Engineer: How does a nanobody grip a site where aromatic rings and a methionine lie among charged side chains? It has to cover the greasy parts while accommodating the charges. The target is an Enterococcus antitoxin SocA-like Panacea domain-containing protein.

Target sequence: MLKAMDIADFILKNRIEKHDPITNLALQKYLYFANAKFLYETGEPLFEEPIEKWKFGPVVSEVYHEYKDYRANKITELSKHESINITDTGIKIIENEFNEESIPNDIQEKLISVINNLSKYTSFKLVEETHKHSEWKNDEDRIMSGEKHLTYDIDSMKKYFERHEEARIW

Starting nanobody: EVQLLESGGGEVQPGGSLRLSCAASGFTISLSMMHWYRQAPGKQREWVSTIFQSGSISYAESVKGRFTISRDNAKNTLYLQMSSLRAEDTAVYYCARPSPSLIDEEVWGQGTLVTVKP

Analyst: Every structure and binding outcome here is computed, and none is measured. Numbering runs sequentially along each chain, without an antibody scheme. Initially, the binder's CDR3 lies against target Trp54, Phe56, Tyr64 and Arg71, its CDR2 meets target Phe124 and Glu128, and its framework covers target Met144. Each trial edits the baseline, the best design so far.

Engineer: What does S101K do in CDR3?

Analyst: It is predicted to be harmful. Binder Ser101 rests against target Arg71, whereas the lysine variant has no reliable pose. Repulsion between the positive side chains is a plausible cause.

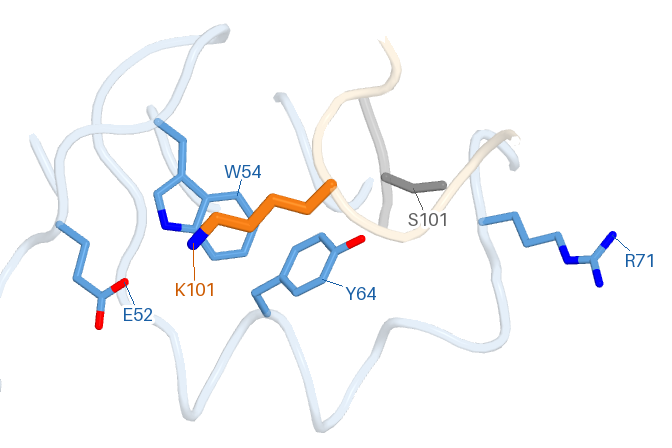
S101K is overlaid on the earlier pose near target Glu52, Trp54, Tyr64 and Arg71, with the old side chain gray, the new one orange and target residues blue. Throughout, dashed lines are the polar contacts of just the one model drawn; the text goes by what most predictions agree on, which may be fewer bonds.

Engineer: And S58R in CDR2?

Analyst: That variant is a poorer predicted binder. Binder Ser58 hydrogen-bonds to target Lys137 and Glu140, and with arginine the complex cannot be placed confidently. A long cation may fit badly beside that lysine.

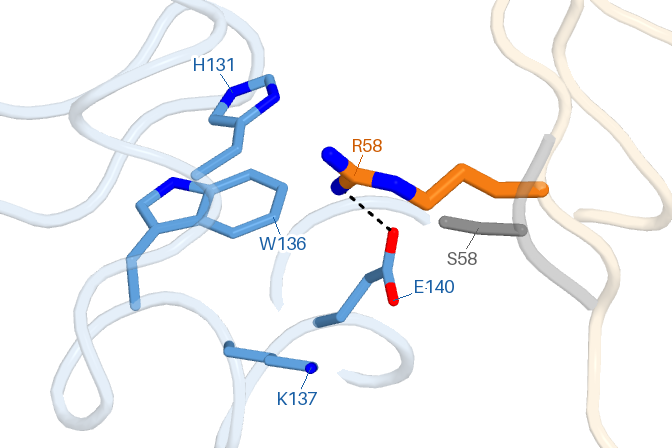
S58R is shown with target His131, Trp136, Lys137 and Glu140.

Engineer: What about S54G with S56T, both in CDR2?

Analyst: The pair is predicted to be harmful. Binder position 54 loses its hydrogen bond to target Glu128, while position 56, previously without a steady contact, gains one. Binder Phe52 also reaches that glutamate, but binder Ser58 loses its bond to target Lys137. The gains apparently fail to cover the losses.

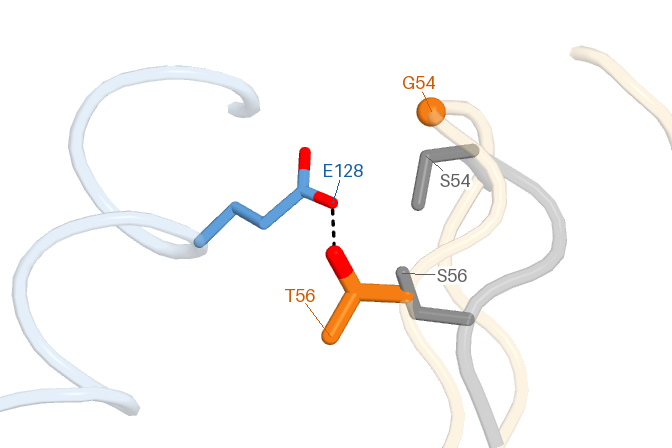
S54G and S56T are shown with target Glu128.

Engineer: How do Q53N and S58P fare in that loop?

Analyst: They give a far poorer predicted binder. In the baseline, binder Gln53 touches target Phe124 and binder Ser58 makes its hydrogen bonds; the variant has no dependable pose. Proline removes the hydroxyl and may distort the backbone, but either edit could be responsible.

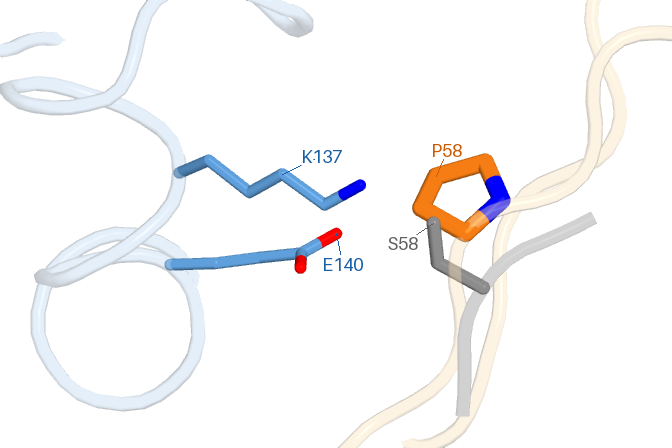
S58P is shown with target Lys137 and Glu140.

Engineer: Suppose T50V in CDR2 accompanies E106M in CDR3?

Analyst: This is predicted to be harmless, but with no gain the baseline stays. Either residue at binder position 50 only grazes target Met144. Binder Met106 replaces a salt bridge to target Lys55 with packing, and binder Tyr37 loses its hydrogen bond to that lysine. A new backbone hydrogen bond between binder Ser101 and target Ala72 may help compensate.

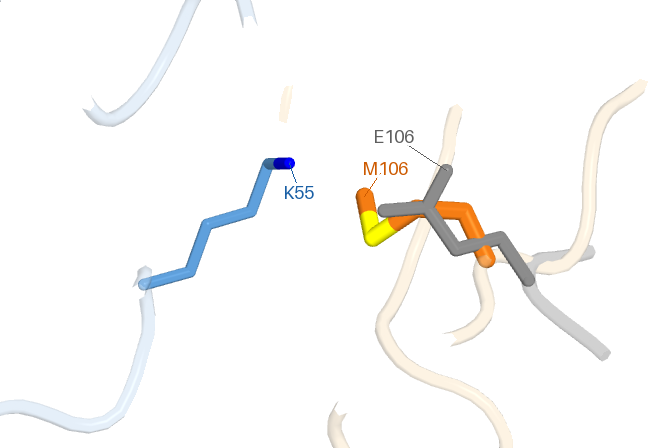
E106M is shown with target Lys55.

Engineer: What follows from P100S in CDR3?

Analyst: It makes a poorer predicted binder. Binder Pro100 lies against target Phe56, while serine only brushes that ring and target Leu25 and Ala72. Proline's nonpolar ring probably suits the aromatic surface better, and may also steady the loop.

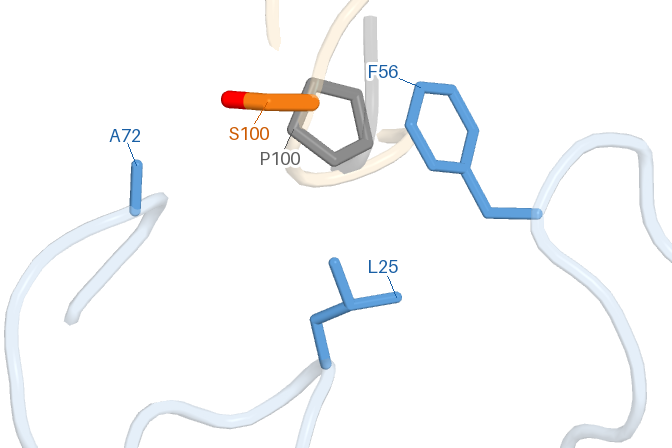
P100S is shown with target Leu25, Phe56 and Ala72.

Engineer: And S56V together with S101I?

Analyst: The combination is predicted to be harmless, and is not kept. Binder position 56 still lacks a steady partner. Binder Ile101 trades target Arg71 for Asn24, Leu25, Trp54 and Tyr64. The contacts don't explain why this broader packing brings no benefit.

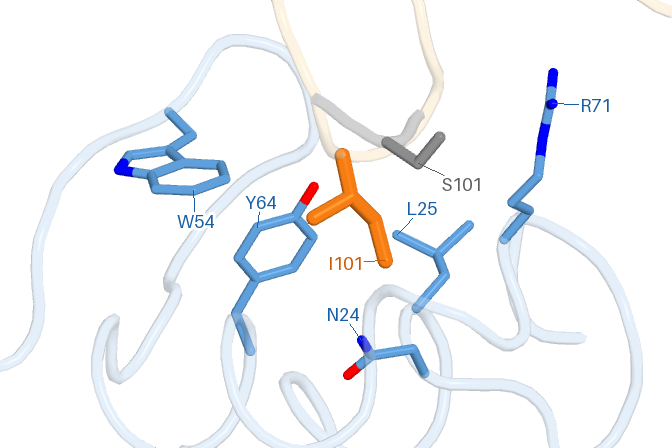
S101I is shown with target Asn24, Leu25, Trp54, Tyr64 and Arg71.

Engineer: What does S54G do alone?

Analyst: It is predicted to be harmful. Without the hydroxyl, binder position 54 loses its hydrogen bond to target Glu128 and hardly reaches it. This trial suggests the bond matters in this baseline, though glycine's flexibility could also contribute.

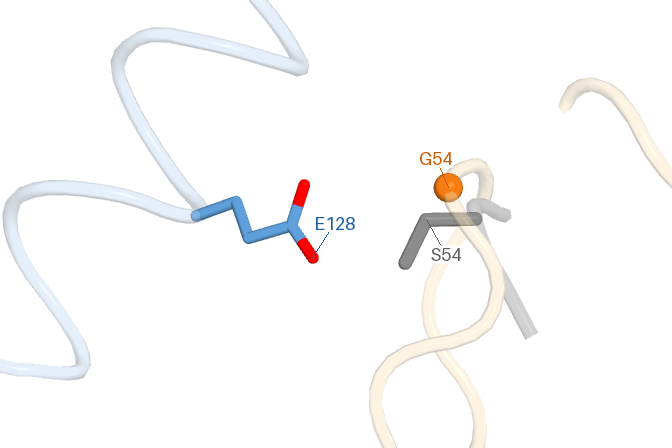
S54G is shown with target Glu128.

Engineer: How about Q53P in CDR2?

Analyst: The variant is a better predicted binder and becomes the baseline. Binder Pro53 keeps glutamine's contact with target Phe124, which binder Met33 now joins. Binder Phe52 gains target Val127 and Glu128, although binder Ser58 loses its bond to target Lys137. Proline may hold the loop in a shape that fits this helix.

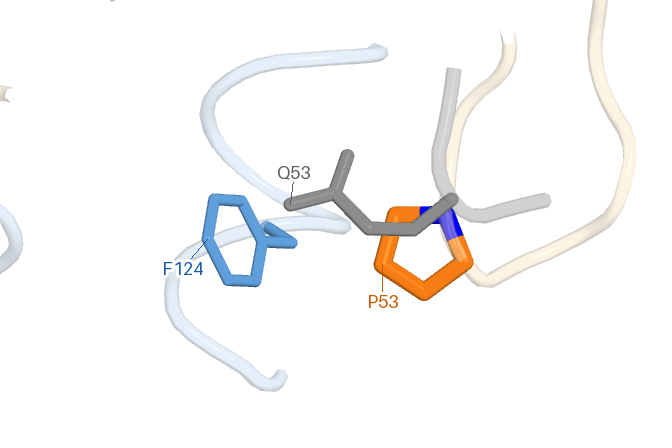
Q53P is shown with target Phe124.

Engineer: What does S54V do on that baseline?

Analyst: It is predicted to be harmful. Valine cannot replace serine's hydrogen bond to target Glu128, and binder Met33 leaves target Phe124. New CDR3 contacts with target Tyr64 and His65 seem insufficient to compensate.

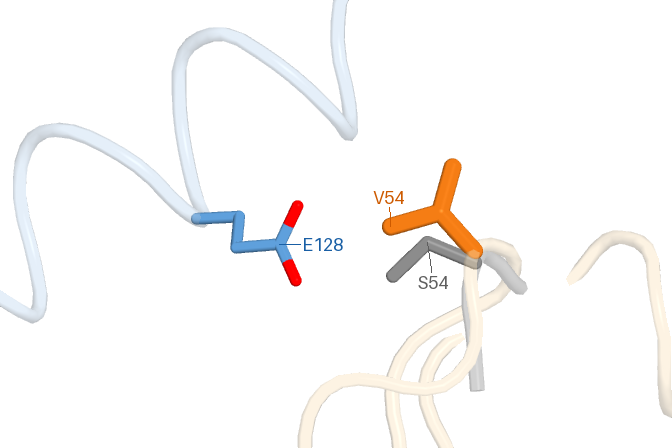
S54V is shown with target Glu128.

Engineer: And P53V?

Analyst: That is a far poorer predicted binder. Valine still touches target Phe124, and binder Ser54 gains a backbone hydrogen bond to target Glu128. However, binder Met33, Trp47 and Phe52 lose contacts with target Phe124, Ser145 and Val127, respectively. Proline's backbone constraint therefore seems more important than simply being nonpolar.

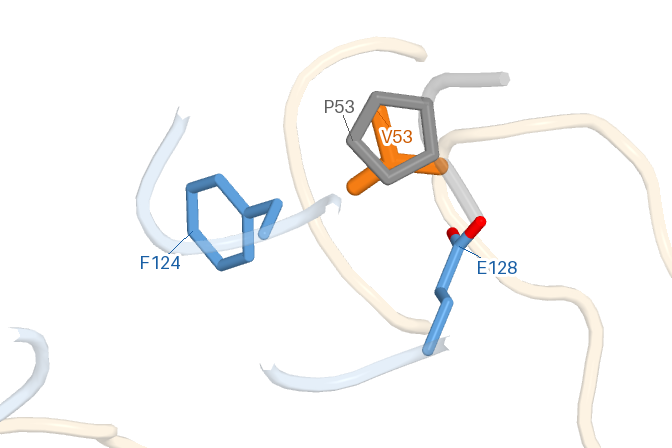
P53V is shown with target Phe124 and Glu128.

Engineer: What happens with P98T in CDR3?

Analyst: It is predicted to be helpful and is carried forward. Threonine lies against target Phe56 as proline does, but the pose shifts. Binder Met33 moves from target Phe124 to Lys55, binder Phe52 trades target Val127 for Met144, and binder Pro100 gains target Phe124. Binder Trp47 loses its backbone bond to target Ser145. The benefit may come from a freer loop letting the binder resettle.

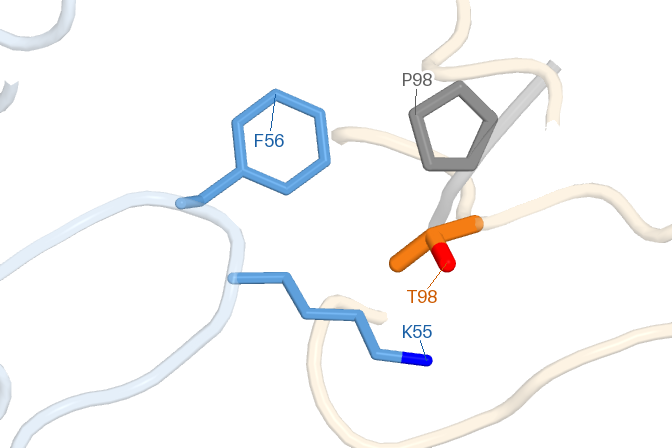
P98T is shown with target Lys55 and Phe56.

Engineer: What about S101G with I103M in the same loop?

Analyst: Together they give a better predicted binder, the new baseline. Binder Ile103 by now sits against target Leu25, Trp54, Phe56 and Tyr64, with a backbone hydrogen bond to that tyrosine, and methionine keeps all of this. Binder Gly101 only skims target Arg71 and Ala72, where serine packs. Flexible methionine may fit the aromatic cluster better, or glycine may ease the turn; the trial cannot separate them.

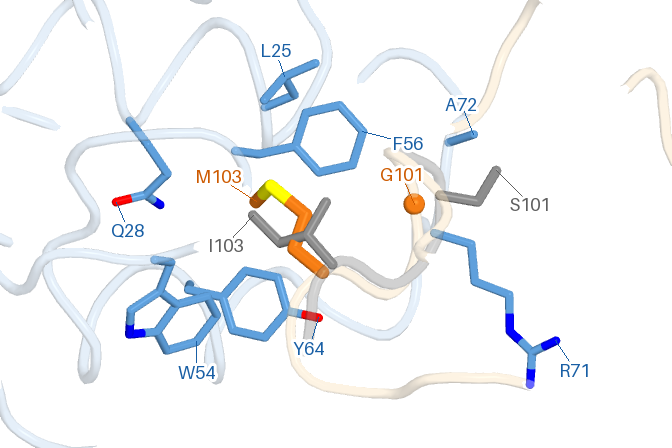
S101G and I103M are shown with target Leu25, Trp54, Phe56, Tyr64, Arg71 and Ala72.

Engineer: How do F52T and S54R fare in CDR2?

Analyst: They are predicted to be harmless, leaving the baseline unchanged. Binder Thr52 gives up phenylalanine's packing against target His131, Trp136 and Met144. Binder Ser54 scarcely reaches target Glu128 in this baseline, whereas arginine forms a salt bridge with it and lies along target Phe124, though close to the target's positive Lys125. Gains and losses may cancel.

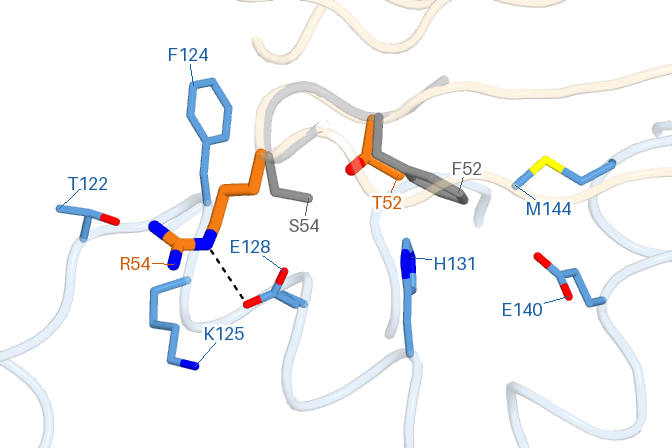
F52T and S54R are shown with target Phe124, Lys125, Glu128, His131 and Met144.

Engineer: And S54P?

Analyst: It is predicted to be harmless and is not adopted. Proline rests against target Phe124 and Glu128. Serine no longer hydrogen-bonds to that glutamate in this baseline, which may explain why it can now be replaced.

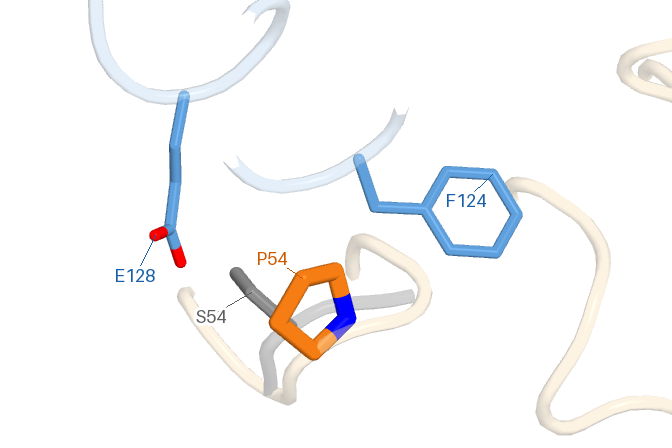
S54P is shown with target Phe124 and Glu128.

Engineer: Which design is best overall?

Analyst: The one carrying Q53P, P98T, S101G and I103M. It is a far better predicted binder than the start, with a confidently modelled interface.

Final nanobody: EVQLLESGGGEVQPGGSLRLSCAASGFTISLSMMHWYRQAPGKQREWVSTIFPSGSISYAESVKGRFTISRDNAKNTLYLQMSSLRAEDTAVYYCARTSPGLMDEEVWGQGTLVTVKP

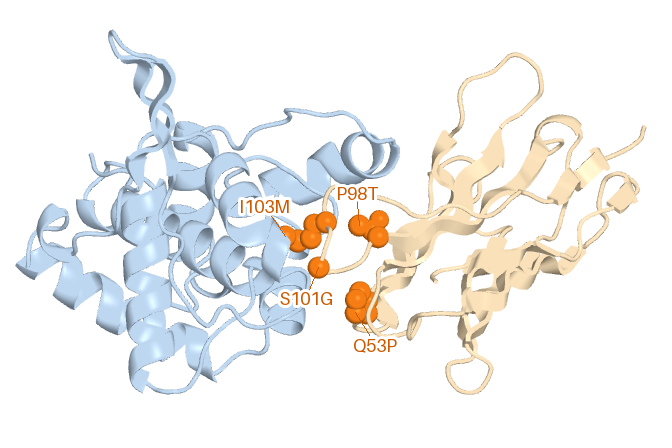
The final complex shows the target in pale blue and the binder in pale orange, with side chains that differ from the start as orange spheres.

Engineer: So what does this target want from a binder?

Analyst: The predictions favor nonpolar cover for its aromatic patches: binder Met103 against target Leu25, Trp54, Phe56 and Tyr64, accompanied by binder Gly101; binder Thr98 and Pro100 on target Phe56; and a rigid binder Pro53 on target Phe124. The binder's aromatic Trp47 and Phe52 cover target Met144.

Around these, the favored design places binder Ser58's small hydroxyl at target Glu140, acidic binder Asp104 and Glu105 at target Lys68, and binder Tyr37 and Glu106 at target Lys55, though that last salt bridge appears replaceable.

The predictions argue against lysine at binder position 101, arginine at 58, serine at 100, valine at 53, and the Q53N and S58P pair. They also favor keeping binder Ser54 whenever the pose lets it hydrogen-bond to target Glu128.